# Fitting an antibody to pertussis toxin subunit 5

This site on subunit 5 of pertussis toxin, from Bordetella pertussis, mixes acidic side chains, aromatic rings and exposed loop backbone. An antibody Fv must cover the nonpolar surfaces while compensating the polar groups for the water they lose.

Target: GLPTHLYKNFTVQELALKLKGKNQEFCLTAFMSGRSLVRACLSDAGHEHDTWFDTMLGFAISAYALKSRIALTVEDSPYPGTPGDLLELQICPLNGYCE

Starting Fv: VH: QVQLVQSGAEVKKPGASVKVSCKASGYTFLPYKINWMRQAPGQGLEWMGWIKLYDGTTKYADKFQGRVTFTLDTSISTAYMELSRLRSDDTAVYYCARESRRIRGLLDYWGQGTLVTVSS VL: DVVMTQSPLSLPVTLGQPASISCRSSQSLLYDDGDTYLHWYLQKPGQSPQLLIYKVSNRFSGVPDRFSGSGSGTDFTLKISRVEAEDVGVYYCMQGVQYPYTFGQGTKLEIK

Backbone model:
């Protein structure tokens, strides 16, 4: 199977939202000093707009705006040349770190 | 690694019901749809429908509407398919598969299959 | 329902020779996002189906480059440039454009 990676105590450096037909996708770039950048995307493929996409996007926007530390879970993409899939996003505790 | 592990083979009599489980490993469970397919002996693949794991929303193929129910137990990362009022022509291998979020209709990981035999 | 029709249904091939499988849909598989949602799966003997090609021509991770897909609209082709023993099984095309999702009847590839 495909590796899944947990990245703790990163911050959101960039968010991008893209529309293609009725398909929506957002990508985030996560940063932590001394580590390679992590880029991950979440797609809402096709006409099946779902609350998972909206919820995750809202969470990502909040993390970016607050400049919060986050933890993110990313599954490597089986599709060559594409970023991994964002599976989970946690905003770390205020004034603290994700354990 | 992504794995879908299904429950074992079942032998049922006509008129009974069967419930097949599909347990996901890792953190892949909630953001995906789980699709169910079946394959009668020596035959092709037939789509039965899907369940969205995040909210439990379902879609059933018309052929199975009224006889099939998809459910989930998020605490153990498991999806279920229950088929009622079984007939001999329901004898098949039943598969669960994860649908890609990026690519519509793409079943990128499949369970190992569950043989359901319906015989008198 | 979108009817998916494969040909041939049985394909005996000599090792090392090319193979070609046709899939035709009763409706265009072009979606409103500009992509065509036609996928190919291989079911090896005794195994569950596995993904080979997605969106007409893109190889899934780990799929050898001797597999290639092509086509548009309603007519699609899967090609194997040089058949190997591990390629034996039943090949299915599938459309992901509209419900119910539908598969072709399958093409059984066998070594002569």
């Amino acid at each position: 199977g495909l590796p899944t990676h947990l990245y703790k105590n990163f911050t959101v450096q960039e968010l991008a939202l893209k529309l293609k037909g009725k398909n929506q996708e957002f990508c985030l770039t996560a940063f932590m000093s001394g580590r390679s950048l992590v880029r991950a995307c979440l797609s809402d493929a096709g006409h099946e707009h779902d609350t998972w996409f909206d919820t995750m996007l809202g969470f990502a926007i909040s993390a970016y705006a607050l400049k919060s530390r986050i933890a993110l879970t990313v599954e490597d993409s089986p599709y060559p040349g594409t970023p991994g899939d964002l599976l989970e996003l946690q905003i770390c505790p205020l004034n603290g770190y994700c354990e | 690694q992504v794995q879908l592990v299904q429950s074992g083979a079942e032998v049922k009599k006509p008129g009974a019901s069967v419930k097949v489980s599909c347990k996901a490993s890792g953190y892949t469970f909630l953001p995906y749809k789980i699709n169910w397919m079946r394959q009668a002996p020596g035959q092709g693949l037939e789509w039965m429908g899907w369940i969205k794991l995040y909210d439990g929303t379902t879609k059933y193929a018309d052929k199975f509407q009224g006889r099939v129910t998809f459910t989930l137990d998020t605490s153990i990362s498991t999806a279920y398919m229950e088929l009622s009022r079984l007939r001999s022509d329901d004898t098949a291998v039943y598969y669960c598969a994860r649908e890609s979020r990026r690519i519509r209709g793409l079943l990128d990981y499949w369970g190992q299959g569950t043989l359901v035999t319906v015989s008198s | 329902d979108v009817v998916m029709t494969q040909s041939p249904l049985s394909l005996p091939v000599t090792l090392g020779q090319p193979a070609s499988i046709s899939c035709r849909s009763s409706q265009s598989l072009l979606y409103d996002d500009g992509d065509t949602y036609l996928h190919w799966y291989l079911q090896k003997p005794g195994q569950s189906p596995q993904l080979l090609i997605y969106k007409v021509s893109n190889r899934f991770s780990g799929v050898p480059d001797r597999f290639s897909g092509s086509g548009s609209g309603t007519d699609f082709t899967l090609k194997i440039s040089r058949v190997e023993a591990e390629d034996v099984g039943v090949y299915y095309c599938m459309q992901g454009v509209q419900y119910p999702y539908t598969f072709g009847q399958g093409t059984k590839l066998e070594i002569k």

The prefixes H: and L: mark the antibody's heavy and light chains, each numbered sequentially; target residues have no prefix. All structures and effects on binding here come from computation, not from measurement.

## The Lys20 region and the stretch from Leu42 to Trp52

What happens when L:Y31K + L:D35W changes the first light-chain loop?

Result: Predicted binding is about the same, and the starting design stays. L:Tyr31 packs against and hydrogen-bonds to His47, whereas lysine only grazes Gly46. Tryptophan trades the L:Asp35 salt bridge to Lys20 for contact with Ala45. The old contacts seem dispensable, or else compensated.

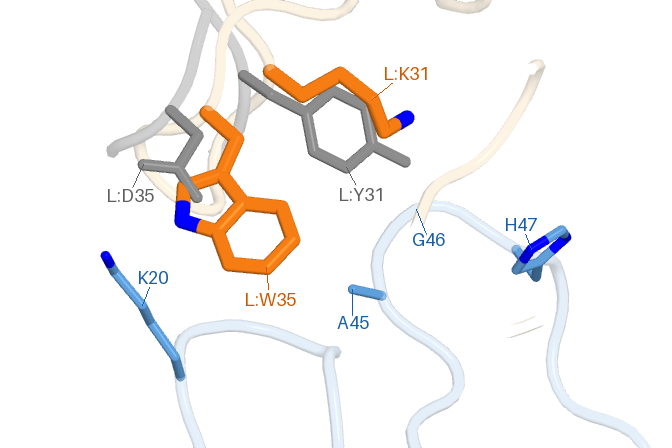
L:Y31K + L:D35W near Lys20, Ala45 and His47, with old side chains gray, new ones orange and target residues blue. Dashes in these pictures mark polar contacts in a single prediction; a bond that most other predictions lack is treated as absent in the text.

How does the antibody fare with less positive charge, in H:K52L + H:R101A?

Result: The mutant has far weaker predicted binding and cannot be placed reliably. H:Lys52 only brushes the target, but H:Arg101 lies against Leu42, bonds to the backbones of Ser43 and Ala45, and pairs with Asp50. The arginine is probably the costlier loss.

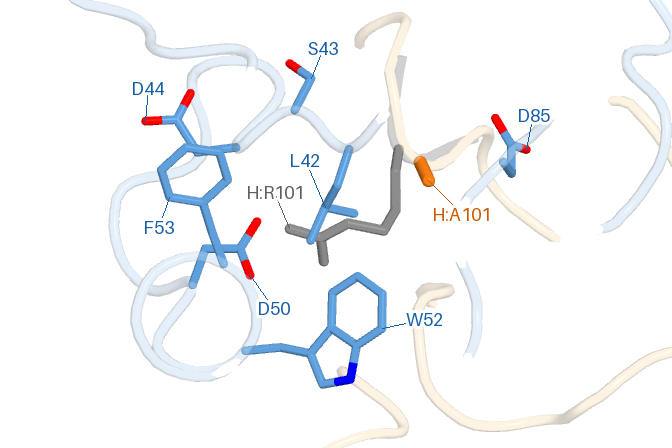
H:R101A beside Leu42, Ser43 and Asp50.

What comes of trimming aromatic side chains with H:Y54F + L:F60I?

Result: Predicted binding is slightly stronger, making this the best design so far. H:Phe54 still rests on helical Thr51 and Trp52 without its hydroxyl, and L:Ile60 covers Pro78 and Tyr79 as phenylalanine does. Hydrogen bonds appear from H:Tyr32 to Asp85 and from L:Ser61 to the Pro78 backbone. Neither replacement can be credited alone.

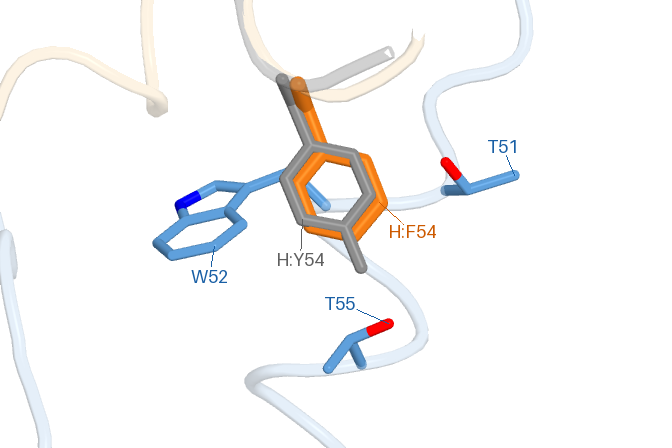
H:Y54F beside Thr51 and Trp52.

What does H:T28S + H:K33Q do in the first heavy-chain loop?

Result: It weakens predicted binding and is dropped. H:Ser28 sits closer to Leu87 than threonine does, but glutamine gives up the H:Lys33 salt bridge to Glu48 and hardly reaches His47. The antibody shifts, and H:Tyr32 loses its bonds to Glu75 and Asp85. Either replacement could be responsible.

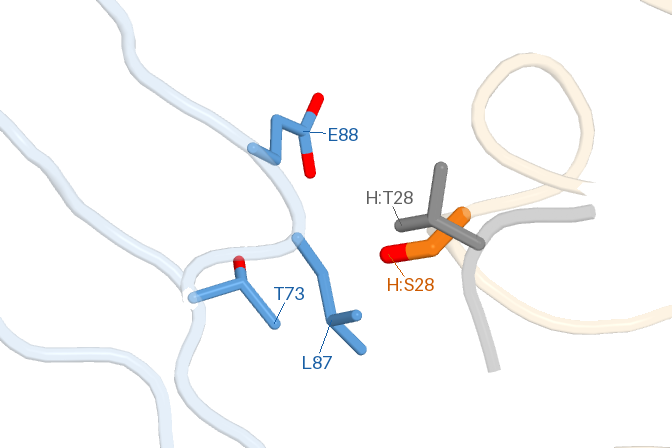
H:T28S near Thr73, Leu87 and Glu88.

How does H:R104Y + L:D32S + L:Y99N compare?

Result: Predicted binding is weaker. H:Tyr104 bonds to Asn23 and lies against Gly46 and His47, in a loop the arginine only skims. However, the shorter light-chain residues abandon the contact of L:Asp32 with Lys22 and the packing and hydrogen bonding of L:Tyr99 with Glu48. H:Arg101 also loses its backbone bond to Ala45. These losses may outweigh the gains.

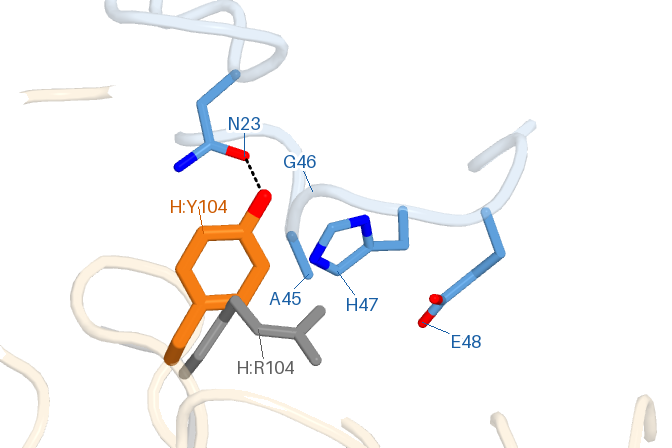
H:R104Y among Asn23, Gly46 and His47.

What follows from a longer acid and a smaller hydrophobe, L:D33E + L:Y54V?

Result: Predicted binding hardly moves, and the pair is not kept. The acid stays against Lys20, switching its hydrogen bond from Asn23 to the Gly21 backbone. L:Val54 still meets Tyr79, suggesting that this framework position can manage without a ring.

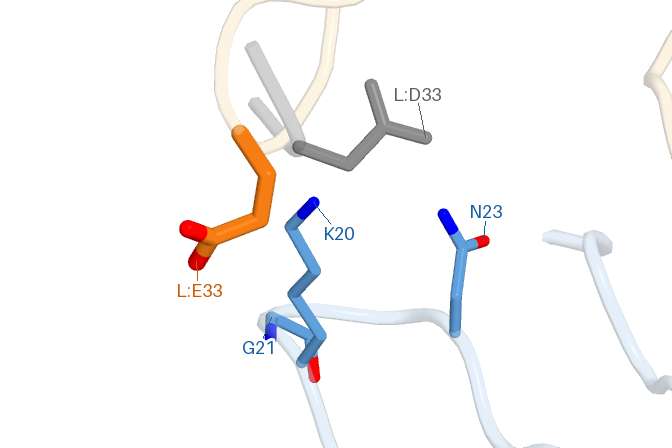
L:D33E near Lys20, Gly21 and Asn23.

What if opposite charges are removed together, in H:K33Q + H:E99S?

Result: Stronger predicted binding makes this the best design so far. The salt bridge to Glu48 goes, but H:Gln33 settles against His47. H:Ser99 just reaches Gly46 and His47, where glutamate has no stable contact, and H:Arg101 gains contacts with both. Since H:K33Q also occurs in an earlier, unfavorable mutant, context seems to matter: removing the lysine may suit this acidic site only when H:Glu99 goes too.

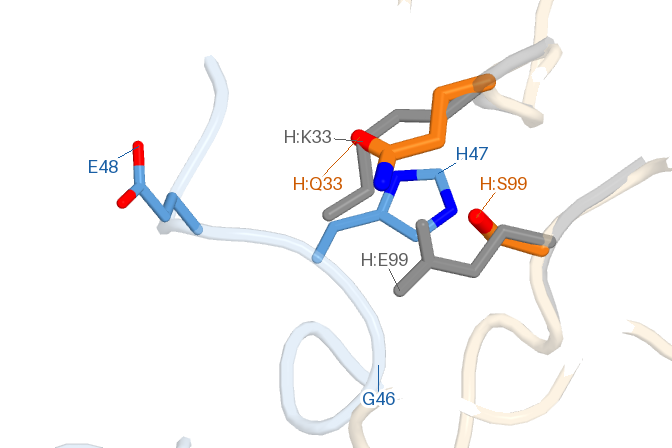
H:K33Q + H:E99S beside Gly46, His47 and Glu48.

## Tyr79, Leu87 and the rim around Asp50

What is the effect of H:S99T + L:Y54S?

Result: Predicted binding becomes far weaker. Threonine presses closer to His47, L:Ser54 hydrogen-bonds to Tyr79 instead of packing against it, and H:Tyr32 loses its bonds to Glu75 and Asp85. The earlier tolerance of L:Val54 suggests that Tyr79 prefers nonpolar cover, though crowding by the threonine methyl is also possible.

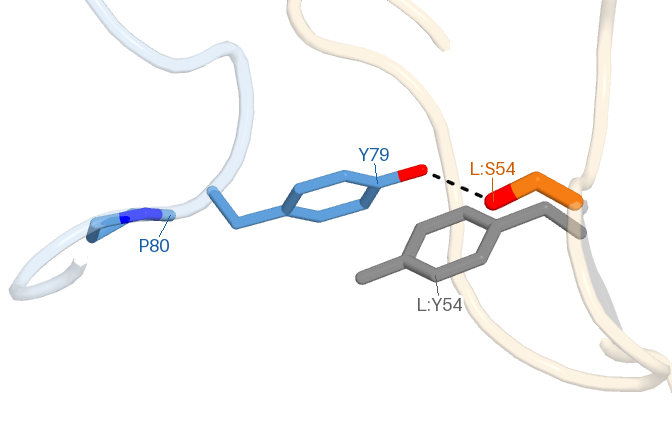
L:Y54S beside Tyr79 and Pro80.

How do the hydrophobic replacements H:T28F + H:K52L fare?

Result: Together they give weaker predicted binding. H:Phe28 extends the threonine's contact with Leu87 to Thr4 and Thr73. Leucine keeps the H:Lys52 contact with Asp50 but cannot bond to the backbones of Glu48 and His49. Wider packing apparently guarantees no gain, and the contacts do not single out a cause.

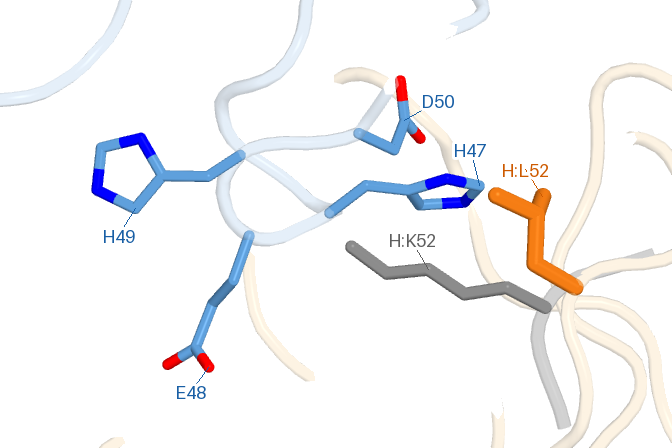
H:K52L near His47, Glu48, His49 and Asp50.

What does H:Y32F + H:R101A + L:I60F do?

Result: It leaves predicted binding far weaker. Without its hydroxyl, H:Phe32 cannot bond to Glu75 or Asp85. H:Ala101 retains only a backbone bond to Gly46, giving up the Asp50 salt bridge and the packing against Leu42 and His47. L:Phe60 still covers Pro78 and Tyr79, so the heavy-chain losses are the likelier explanation.

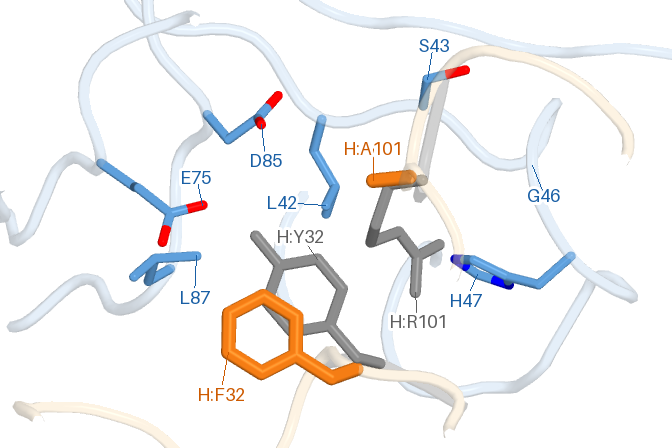
H:R101A + H:Y32F with Leu42, His47, Glu75 and Asp85.

What happens when H:Q33K + H:F54Y + H:S99E restores the starting heavy chain?

Result: Predicted binding is far weaker, even though lysine regains the Glu48 salt bridge and tyrosine adds hydrogen bonds to Asp50, Thr51 and Trp52. The H:Gln33 contact with His47 disappears, and H:Glu99 finds no lasting partner on the target. Stripping water from these polar groups may cost more than their bonds repay.

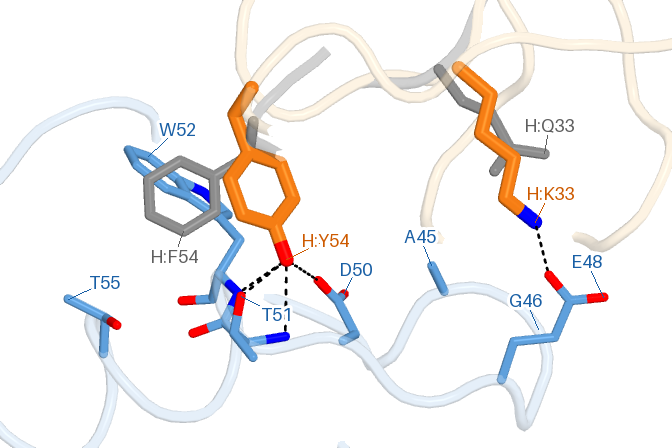
H:F54Y + H:Q33K with Glu48, Asp50, Thr51 and Trp52.

Where does H:K52L + H:D108L + L:V97Y lead?

Result: Predicted binding is stronger, and the mutant becomes the best design so far. H:Leu108 packs against Tyr79, which aspartate scarcely reaches. H:Leu52 again keeps Asp50 while losing the lysine's backbone bonds, and neither L:Val97 nor L:Tyr97 holds a target contact. Nonpolar cover for Tyr79 is a plausible cause, although no mutant isolates it.

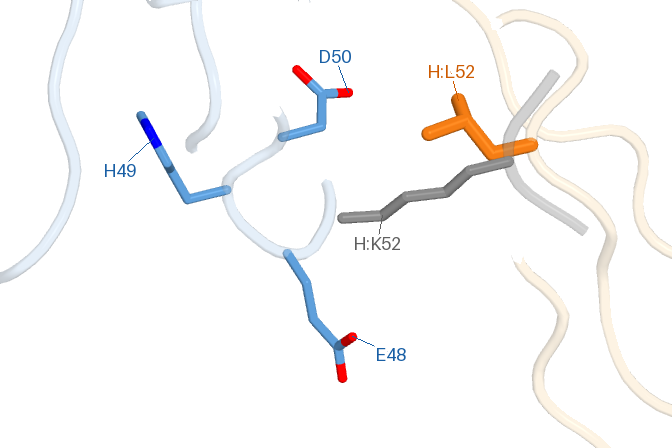
H:K52L beside Glu48, His49 and Asp50.

How does H:Y32F + L:I60M affect the interface?

Result: This mutant's predicted binding is weaker. H:Phe32 stays on Leu87 but loses the hydrogen bond to Asp85, while methionine meets Pro78 and Tyr79 as isoleucine does. The missing hydroxyl may explain the change, as may the cost of ordering a flexible methionine.

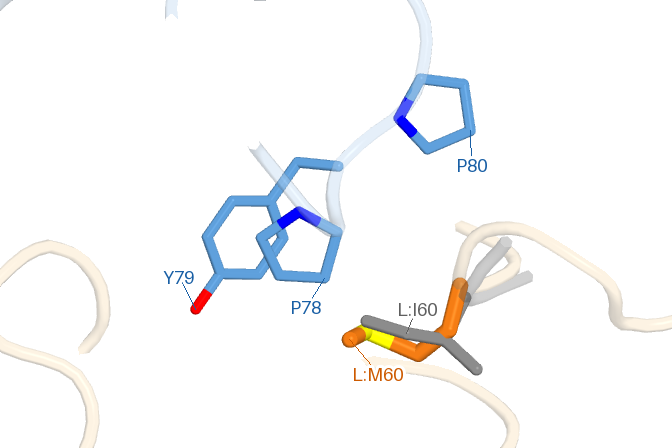
L:I60M beside Pro78, Tyr79 and Pro80.

## The third heavy-chain loop and the Trp52 helix

What comes of H:R101A + H:I103R + H:L108D?

Result: Predicted binding is far weaker, with no dependable model of the complex. The replacements remove the H:Arg101 side chain, which reaches Leu42, His47 and Asp50, and put charges where H:Ile103 and H:Leu108 cover Tyr79. Any of them could contribute.

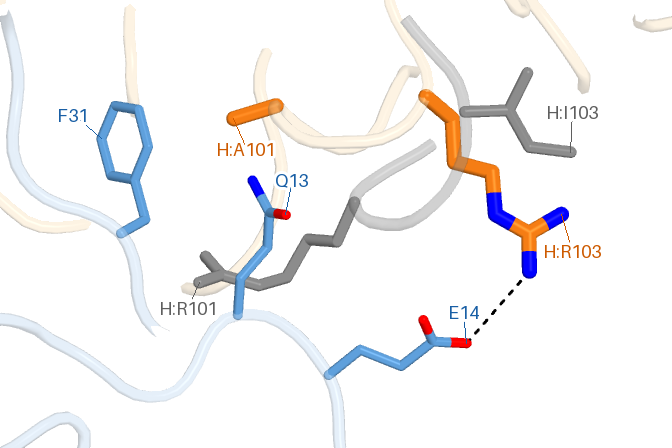
H:R101A + H:I103R near Gln13, Glu14 and Phe31, with the previous binder overlaid on the mutant's pose.

And what of H:Q33A + H:R101Y + H:R102G?

Result: Again predicted binding is far weaker and the placement uncertain. Beforehand, H:Gln33 touches His47 and H:Arg101 pairs with Asp50, while H:Arg102 pairs with Asp85 and bonds to Thr82 and the backbones of Pro83 and Gly84. Tyrosine and glycine lack arginine's charge and its spread of hydrogen-bond donors, which probably explains much of the loss.

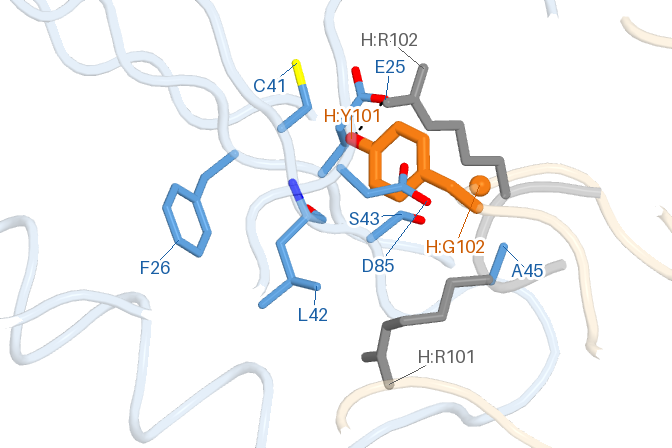
H:R101Y + H:R102G with Leu42, Ser43, Ala45 and Asp85.

What difference does H:F54Y + L:D32S make?

Result: Predicted binding is essentially unchanged, so the best design so far stands. Either ring rests on Thr51 and Trp52, and serine forfeits only a glancing contact with Lys22. Both replacements appear tolerated here.

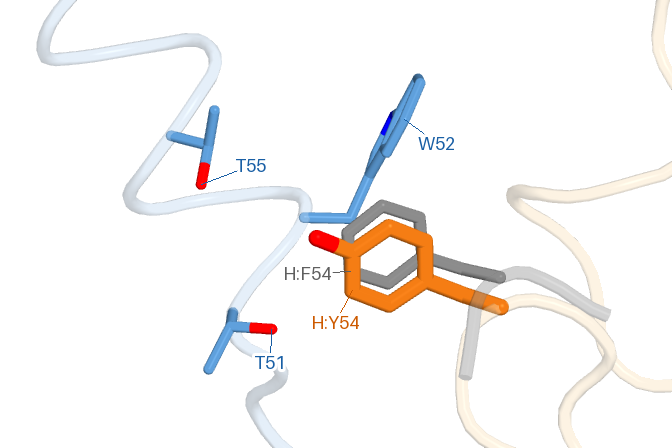
H:F54Y beside Thr51, Trp52 and Thr55.

What if the same tyrosine has another partner, in H:F54Y + H:I103L?

Result: Now predicted binding is far weaker. H:Leu103 still touches Tyr79, but H:Tyr54 leaves Thr51 and H:Tyr32 exchanges Asp85 for Glu75. Because the previous mutant tolerates H:F54Y, the altered branching at H:Leu103 is the likelier cause. The contacts do not explain so large an effect.

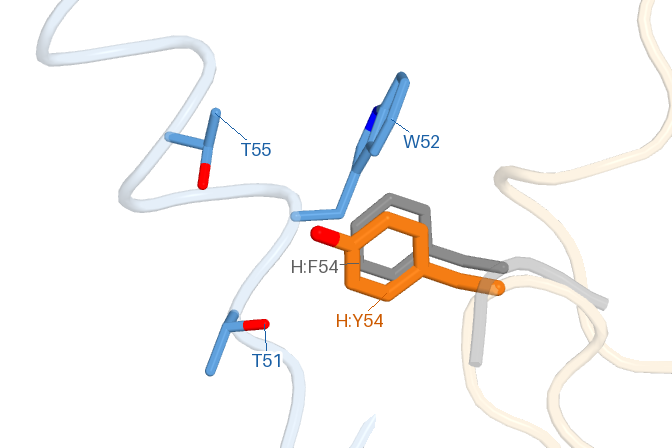
H:F54Y shown with Thr51, Trp52 and Thr55.

How does H:I103H + L:D32E + L:I60L fare?

Result: The combination makes predicted binding far weaker. H:His103 and L:Leu60 keep their predecessors' partners at Tyr79 and, for leucine, Pro78, while the longer L:Glu32 reaches the Lys22 backbone. Yet the antibody shifts, separating H:Pro31 from Trp52 and H:Gln33 from His47. This fits a shape preference for H:Ile103 without proving one.

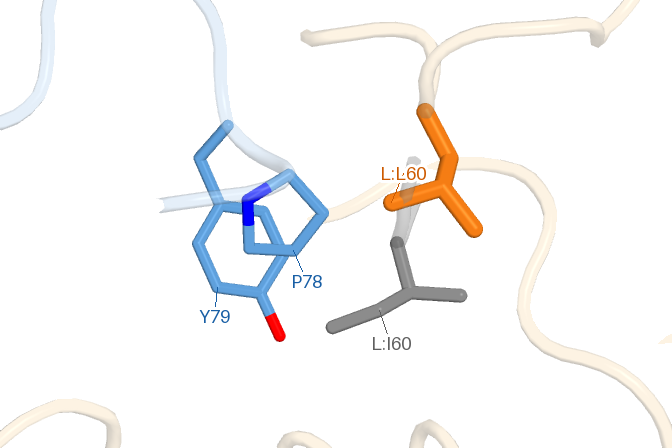
L:I60L beside Pro78 and Tyr79.

## The whole interface

The best design overall carries H:K33Q + H:K52L + H:Y54F + H:E99S + H:D108L + L:F60I + L:V97Y. Its predicted binding is far stronger than that of the starting design, and its interface is modelled with confidence.

Final Fv: VH: QVQLVQSGAEVKKPGASVKVSCKASGYTFLPYQINWMRQAPGQGLEWMGWILLFDGTTKYADKFQGRVTFTLDTSISTAYMELSRLRSDDTAVYYCARSSRRIRGLLLYWGQGTLVTVSS VL: DVVMTQSPLSLPVTLGQPASISCRSSQSLLYDDGDTYLHWYLQKPGQSPQLLIYKVSNRISGVPDRFSGSGSGTDFTLKISRVEAEDVGVYYCMQGYQYPYTFGQGTKLEIK

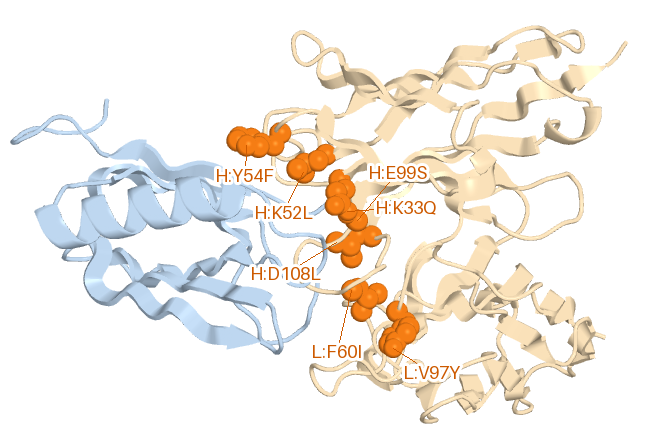
The final complex, with the target pale blue, the antibody pale orange and the replaced side chains as orange spheres.

The predictions favor a third heavy-chain loop whose arginines meet the target's acids: H:Arg101 at Asp50, H:Arg102 at Asp85 and the untested H:Arg98 at Glu75. The first two also bond to exposed backbone, and every mutant lacking H:Arg101 has far weaker predicted binding. H:Tyr32 seems to need its hydroxyl to reach Asp85.

Around Tyr79, the models favor closely fitted nonpolar cover from H:Ile103, H:Leu106, H:Leu108, L:Tyr54 and L:Ile60. Near His47 they prefer neutral H:Gln33 together with small H:Ser99, and at Trp52 a ring such as H:Phe54 serves. The light-chain edge near Lys20 appears more forgiving.

The predictions argue against removing the central arginines, reshaping H:Ile103, putting small polar or charged residues in place of the cover on Tyr79, or restoring H:Lys33 with H:Glu99. Because every mutant combines replacements, each preference for a single position remains an inference.